Changing an antibody against a Polymorphobacter DUF5818 domain-containing protein

Our target was this sequence, possibly a single domain of the Polymorphobacter protein: MPCSTHHSLKGRLVATRHGFALDTDSGGRWRLDITDPHAATWLVSKQVVVTGPRAGVDLLEVDMITLPD

Our starting binder was this antibody Fv: VH: QVQLVQSGAEVKKPGASVKVSCKASGYTLTYSAVHWVRQAPGQGLEWMGRINPQAGDTKYAPRLQDRVTMTRDTSTSTVYMELSSLRSEDTAVYYCASYYRRGLYWGQGTTVTVSS VL: DVVMTQSPLSLPVTLGQPASISCKSSQSVVWSKGKTYLNWFQQRPGQSPRRLIYQVSNRSPGVPDRFSGSGSGTDFTLKISRVEAEDVGVYYCLQITLDPILFGQGTRLEIK

Modelled complex:
């Protein structure tokens, strides 16, 4: 099995000039690599849970975006 | 295993309607848009529209918007595409496609033949 | 509407040689936040399409590194560094930035 860190992060989904990002409750911002922007657009400004492997210092490759319980 | 399974082939007469289903297996349709794309024999791909399965909102290609309706049933992880007022030029293979994780999955295609 | 124009529409290539396919959009396809959602798809005979390249230059999982994408604004290119027999098929560019989503006309790649 590859040694990868798979994250589940909660925060507010934002659209920035460089793409989508997640503002986490701890105050950090993660850049999001999303392959279908229509999957994310309707969730902008909402609290979401984003899951996927880390691909860089502040970059997450997105597997799923869901609304919290 | 993750897959999109479409309903079977249809033969229709001009003026009729067709409704094609696309069921997700191995995962639950959630936030990802489900796109419908068709391909007439010997022709390229034509985007028909998309539906957001969770919210139910849709966007249709302008060329088809008067005749196409997309719906979903979240309890069965199924989306539907209905095309009305069929014409011979609607003869095509109809595909659904959806993202899951970082993959893009296509249904196997549904052949719709419109002939008098 | 954003029209996607591919060239060439027919591309015969000798095995092992490079191939290049151009895709031009009638207007800029840069997302309002600087992202460009320009994809390349491959459709082998009798099969459903598969995505090769997303966001201009990123290879989808399982796509060989002989495939590369580039471009910006309105001009985009798919390159195959060394064509193999399994590369036969039709190649489509697609932008998903602006509605309606329109595919390019397709480029049919054949081994000559």
């Amino acid at each position: 099995m590859p040694c990868s860190t798979h994250h589940s992060l909660k925060g507010r989904l934002v659209a920035t000039r460089h793409g989508f990002a997640l503002d986490t409750d701890s105050g950090g911002r993660w850049r999001l690599d999303i392959t279908d922007p229509h999957a994310a657009t309707w969730l902008v400004s909402k609290q979401v849970v984003v899951t996927g492997p880390r691909a860089g210092v502040d970059l997450l490759e997105v597997d799923m975006i869901t609304l919290p319980d | 295993q993750v897959q999109l399974v479409q309903s079977g082939a249809e033969v229709k007469k001009p003026g009729a309607s067709v409704k094609v289903s696309c069921k997700a297996s191995g995962y639950t349709l959630t936030y990802s848009a489900v796109h419908w794309v068709r391909q007439a024999p010997g022709q390229g791909l034509e985007w028909m529209g998309r539906i957001n399965p969770q919210a139910g909102d849709t966007k249709y290609a302008p060329r088809l918007q008067d005749r196409v309706t997309m719906t979903r049933d979240t309890s069965t992880s199924t989306v539907y595409m209905e095309l009305s007022s069929l014409r011979s030029e609607d003869t095509a293979v109809y595909y659904c496609a959806s993202y899951y994780r970082r993959g893009l999955y296509w249904g196997q295609g549904t052949t719709v033949t419109v002939s008098s | 509407d954003v029209v996607m124009t591919q060239s060439p529409l027919s591309l015969p290539v000798t095995l092992g040689q490079p191939a290049s396919i151009s895709c031009k959009s009638s207007q800029s396809v840069v997302w309002s936040k600087g992202k460009t959602y320009l994809n390349w798809f491959q459709q082998r005979p009798g099969q459903s399409p598969r995505r090769l390249i997303y966001q201009v230059s990123n290879r989808s999982p399982g796509v060989p590194d002989r495939f590369s994408g580039s471009g910006s604004g309105t001009d985009f290119t798919l390159k195959i560094s060394r064509v193999e027999a399994e590369d036969v098929g039709v190649y489509y560019c697609l932008q998903i930035t602006l509605d309606p989503i329109l595919f390019g006309q397709g480029t049919r790649l054949e081994i000559k």

The site centred on a loop and helix running from Asp33 to Trp42, flanked by the Arg17 loop and by residues 62 to 65. Target residues here carry no prefix, while H: and L: mark the antibody's heavy and light chains, each numbered sequentially. Every structure and every shift in binding was computed, not measured. Each variant was compared with the best design up to then, the parent sequence.

We began with L: tyrosine 54 to asparagine, which behaved in the prediction much like the parent sequence and was not kept. This framework tyrosine had rested against Thr35. The variant had no reliable pose, so what asparagine did there remained unclear.

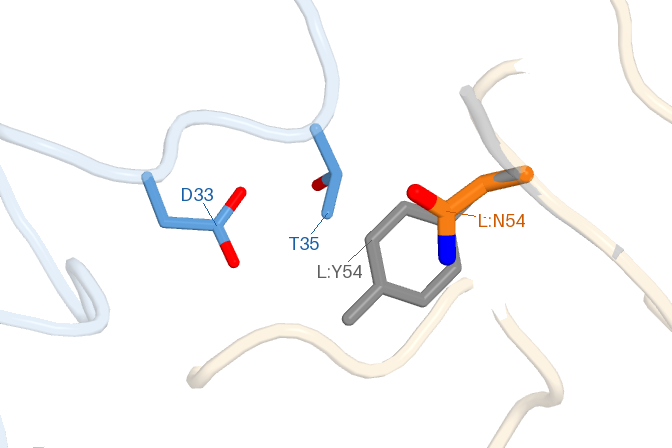
L: tyrosine 54 to asparagine with target Asp33 and Thr35; in close-ups the old side chain is gray, the new one orange and the target's residues blue. Here and below, any dashes link polar atoms that lie close in one sampled model; the text goes by what most predictions agree on, which may be fewer bonds.

Next came H: arginine 50 to lysine, L: glycine 34 to alanine and L: aspartate 99 to arginine. This variant seemed, by computation, to bind less strongly. H:Arg50 had hydrogen-bonded to His38, L:Gly34 had paired backbones with Arg17, and L:Asp99 had grazed His38. With three changes and an uncertain pose, none could be singled out.

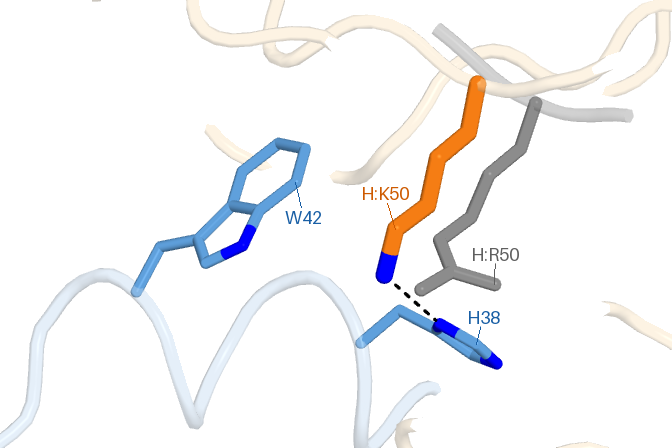
H: arginine 50 to lysine with target His38 and Trp42.

For L: glycine 34 to histidine, the predicted result was a gain, and it became the parent sequence. The backbone bond from this CDR-L1 position to Arg17 disappeared and the histidine only brushed His18, but L:Tyr37 gained a hydrogen bond to the Ile34 backbone. The benefit may have come from the loop settling differently.

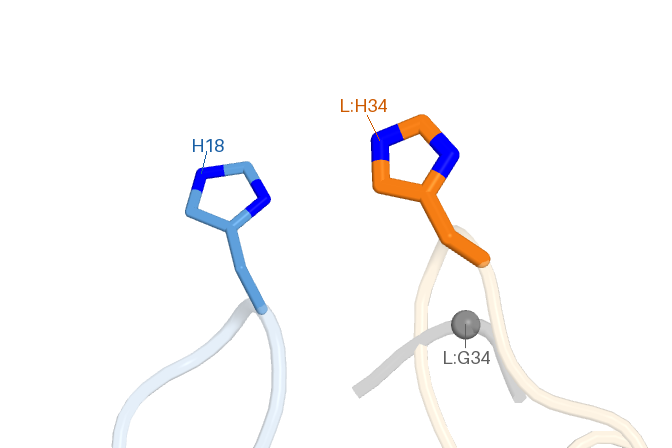
L: glycine 34 to histidine with target His18, the old binder laid onto the new pose.

With L: isoleucine 96 to phenylalanine, modelled affinity roughly matched the parent sequence, which stayed. This CDR-L3 position kept its backbone bond to His38 but lost its packing on Pro37, while H:Arg102 traded Asp33 for Asp63 as a salt-bridge partner. The larger ring offered no evident advantage.

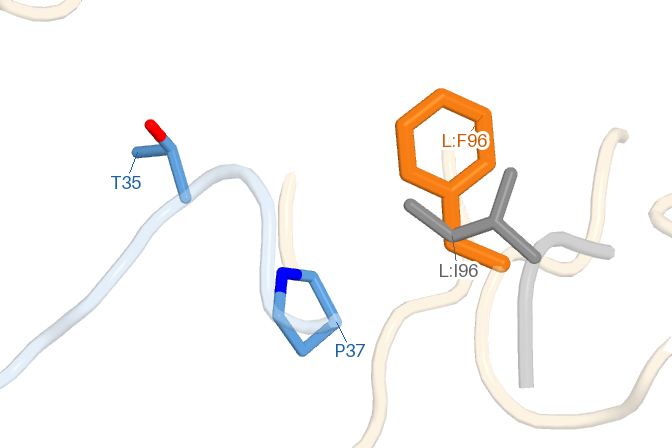
L: isoleucine 96 to phenylalanine with target Thr35 and Pro37.

We then took H: alanine 33 to valine, H: tyrosine 99 to aspartate and L: tryptophan 31 to phenylalanine together. The computed verdict was a gain, and all three were carried forward. Where alanine had hardly reached the target, valine packed against His38 and Ala39. H:Asp99 replaced tyrosine's packing on Thr35 and Asp36 with a hydrogen bond to Thr35, though it put a negative charge near Asp36. L:Phe31 kept Phe20 and let go of Pro37.

Elsewhere, H:Gln54 and H:Ala55 settled against Trp42, and the glutamine bonded to the Ile65 backbone, while the light chain lost polar links to Asp33 and Ile34. The credit could not be divided among the changes.

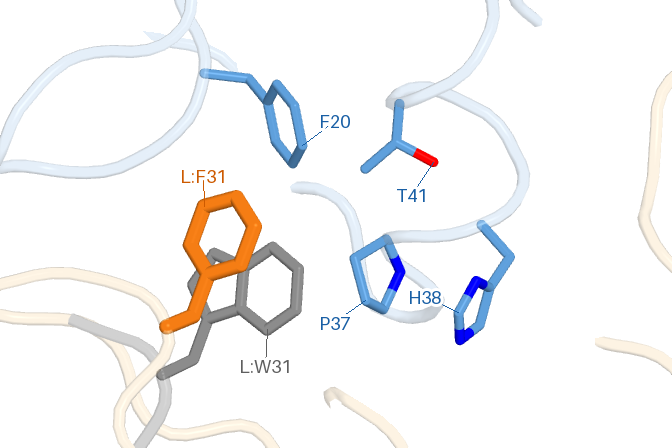
L: tryptophan 31 to phenylalanine with target Phe20, Pro37, His38 and Thr41.

The variant combining H: alanine 55 to glycine, L: tyrosine 37 to phenylalanine and L: aspartate 99 to glycine behaved as a severely compromised binder in the prediction. These residues had touched Trp42, Pro37 and, faintly, His38, respectively. Two new glycines might have loosened the loops, and the tyrosine's hydroxyl was gone, but without a dependable pose the cause stayed open.

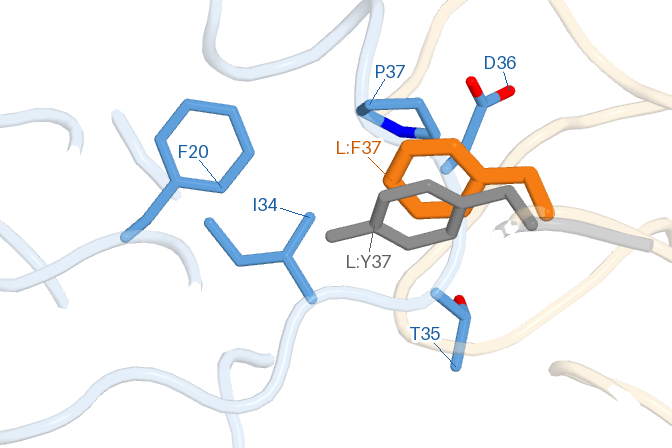
L: tyrosine 37 to phenylalanine with target Phe20 and Ile34 to Pro37, the variant laid onto the earlier design's pose.

Changing L: phenylalanine 31 to isoleucine appeared to weaken predicted binding. The ring had lain against Phe20, whereas isoleucine found no lasting contact, and neighbouring L:Ser32 lost its hold on Arg17. A shorter, branched side chain probably could not stand in for an aromatic face.

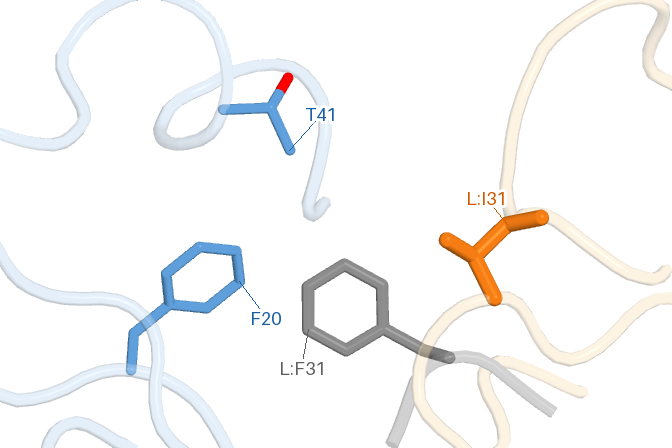
L: phenylalanine 31 to isoleucine with target Phe20 and Thr41.

For H: alanine 55 to asparagine, the modelled result was an improvement, giving a new parent sequence. Asparagine touched Trp42 more lightly than alanine had, and its CDR-H2 neighbour H:Asn52 stopped packing there. Across the interface, L:Ser32 gained a hydrogen bond to the Thr16 backbone. The local contacts did not explain the gain.

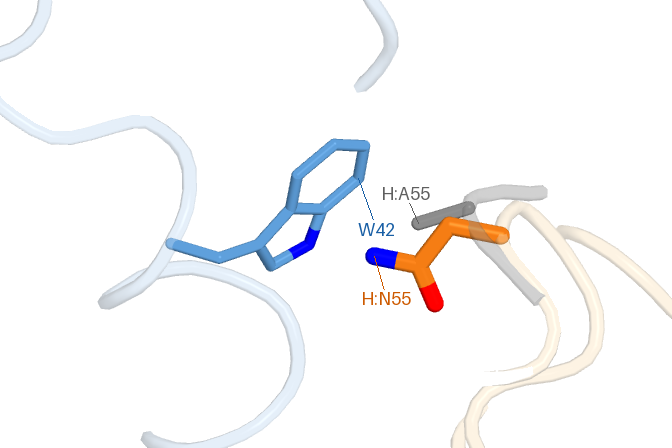
H: alanine 55 to asparagine with target Trp42.

With L: lysine 35 to alanine, predicted affinity decreased. The lysine had stretched along His18 and Gly19, and alanine made no persistent contact. The bonds from L:Ser32 to Thr16 and from H:Gln54 to Ile65 also went, despite some new heavy-chain packing. Lysine's length may have helped seat the whole antibody.

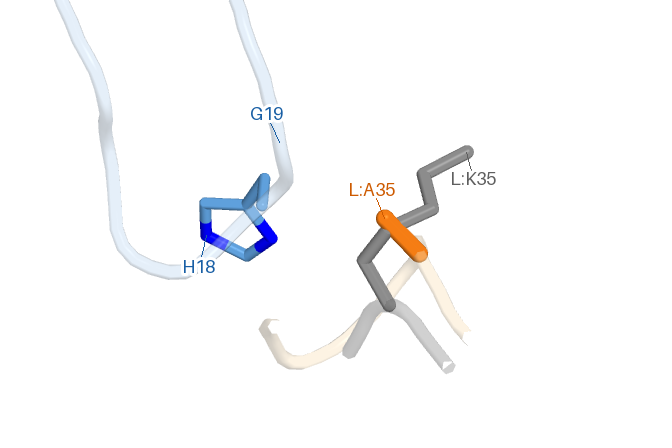
L: lysine 35 to alanine with target His18 and Gly19.

Next were H: tyrosine 31 to asparagine, H: glutamine 54 to lysine and L: phenylalanine 31 to aspartate. The computed verdict was a large loss. H:Tyr31 had packed on Met64, H:Gln54 had bridged Trp42, Ile65 and Thr66, and L:Phe31 had covered Phe20 and Thr41. No trustworthy pose emerged. Replacing two rings with small polar groups plausibly cost hydrophobic contact, though no change was isolated.

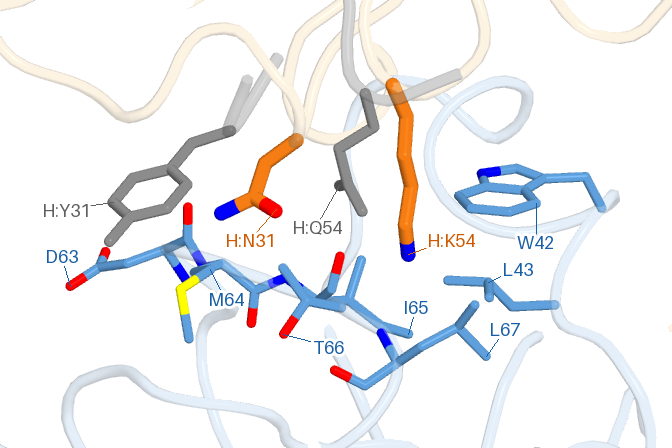
H: glutamine 54 to lysine and H: tyrosine 31 to asparagine with target Trp42, Leu43 and Asp63 to Leu67, the variant laid onto the earlier design's pose.

The variant with L: lysine 35 to serine behaved as a weaker binder in the model. Serine only skimmed His18 and Gly19, and the same two hydrogen bonds vanished as with alanine. A small residue, polar or not, apparently lacked the reach, although the loss of charge could also have mattered.

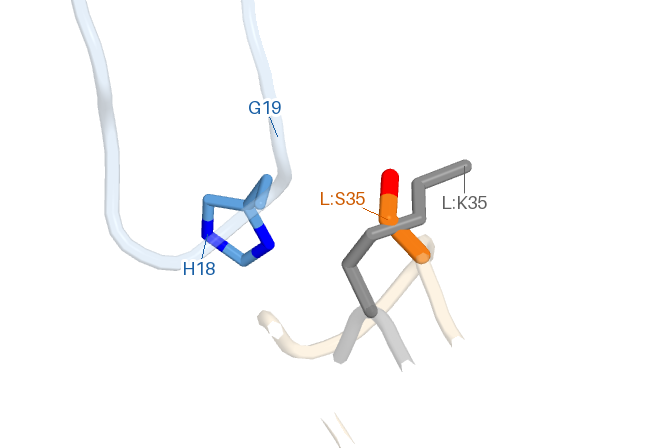
L: lysine 35 to serine with target His18 and Gly19.

Changing H: threonine 30 to lysine seemed, by computation, to make binding much stronger, and this became the parent sequence. Neither residue held a contact from this CDR-H1 position. Instead, three hydrogen bonds appeared elsewhere: H:Gln54 to Thr66, H:Tyr100 to Asp63, and the H:Arg101 backbone to Thr35. The effect was presumably indirect, through loop shape or added positive charge facing a site with several acidic residues.

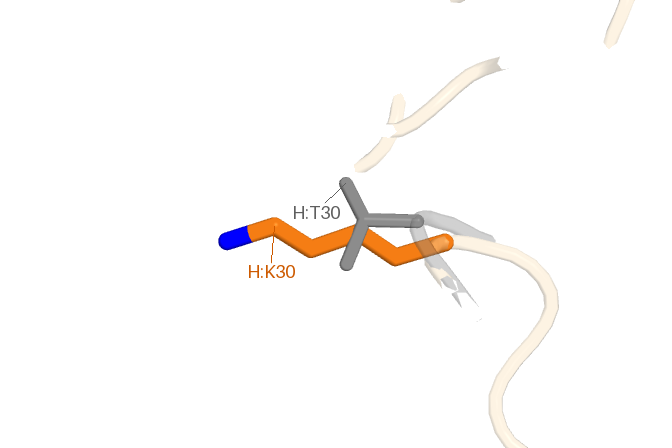
H: threonine 30 to lysine, with no target residue close enough to draw.

For H: tyrosine 31 to arginine, the predicted result was a steep loss. Arginine still packed on Met64 and Thr66, as tyrosine had, but the bonds from H:Gln54 to Thr66 and H:Tyr100 to Asp63 broke, and H:Asn55 left Trp42. The rigid ring may have positioned its neighbours in a way a flexible, charged chain could not.

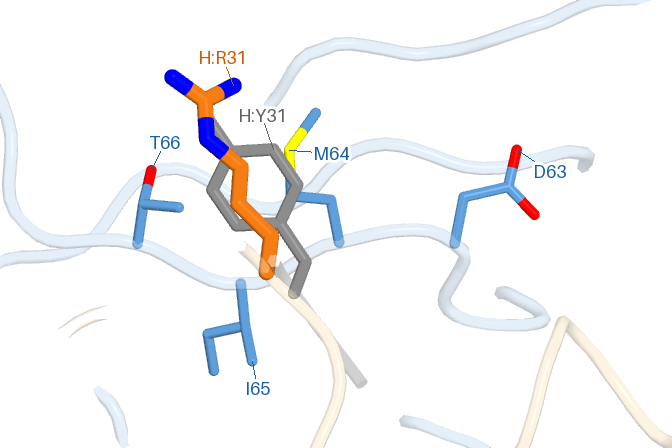
H: tyrosine 31 to arginine with target Asp63, Met64, Ile65 and Thr66.

With H: valine 33 to threonine, modelled affinity fell sharply. Threonine is nearly valine's shape, with a hydroxyl replacing one methyl. It hydrogen-bonded to Asp36 but gave up valine's packing on Asp36, His38 and Ala39, and the three bonds that had arrived with H:Lys30 disappeared. Nonpolar packing here was apparently worth more than a new hydrogen bond.

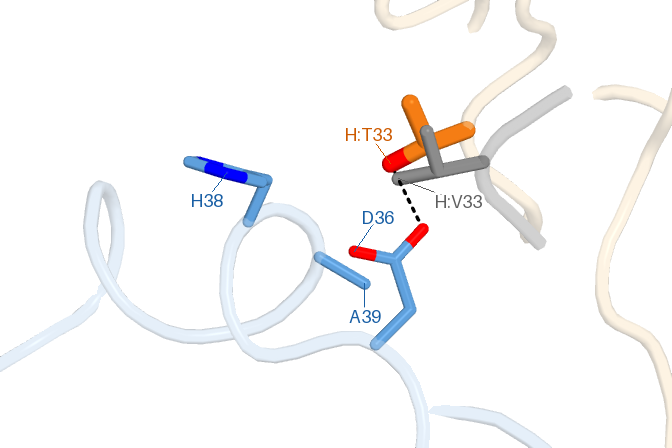
H: valine 33 to threonine with target Asp36, His38 and Ala39.

We also tried L: serine 60 to alanine. The computed verdict was neutral, and the parent sequence stayed. Neither residue engaged the target from this CDR-L2 position, consistent with the unchanged outcome.

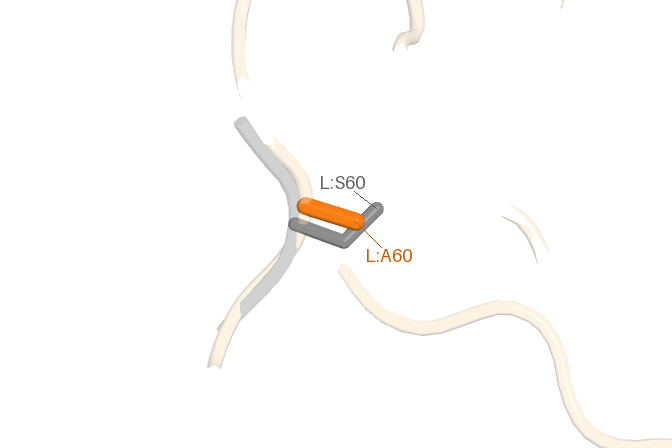
L: serine 60 to alanine, with no target residue close enough to draw.

The best design overall was therefore the variant that introduced H:Lys30, also carrying H:Val33, H:Asn55, H:Asp99, L:Phe31 and L:His34. It had a confidently modelled interface and was predicted to bind far better than the start.

Its sequence was: VH: QVQLVQSGAEVKKPGASVKVSCKASGYTLKYSVVHWVRQAPGQGLEWMGRINPQNGDTKYAPRLQDRVTMTRDTSTSTVYMELSSLRSEDTAVYYCASDYRRGLYWGQGTTVTVSS VL: DVVMTQSPLSLPVTLGQPASISCKSSQSVVFSKHKTYLNWFQQRPGQSPRRLIYQVSNRSPGVPDRFSGSGSGTDFTLKISRVEAEDVGVYYCLQITLDPILFGQGTRLEIK

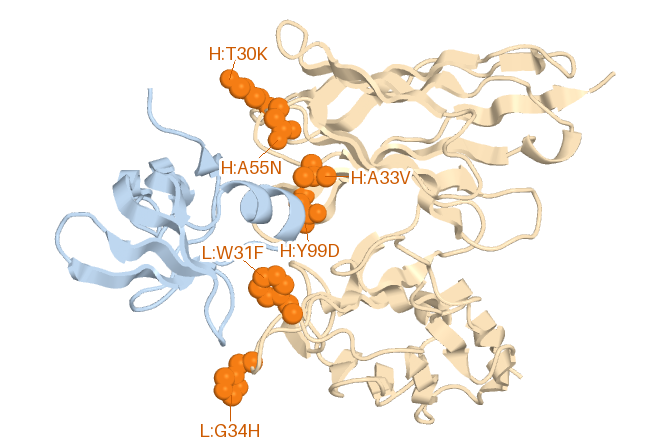
The whole final complex, with the target pale blue, the binder pale orange and side chains that differ from the start as orange spheres.

So what did this target want? The predictions favored nonpolar H:Val33 against His38 and Ala39, with an aromatic ring on either side: H:Tyr31 on Met64 and Thr66, and L:Phe31 on Phe20 and Thr41. They favored a long lysine at L:35 along His18 and Gly19. H:Lys30, H:Asn55 and L:His34 each helped, seemingly indirectly, and L:His34 eventually lay against Arg17 and His18.

Polar contacts completed the modelled interface, though their side chains were not tested singly. H:Gln54 bonded to Ile65 and Thr66, H:Arg50 to His38 and H:Tyr100 to Asp63, while H:Arg101 and H:Arg102 formed salt bridges with Asp63, Asp33 and Glu61. The predictions argued against a hydroxyl at H:33, arginine at H:31, trading the L:31 ring for isoleucine, and shortening L:35.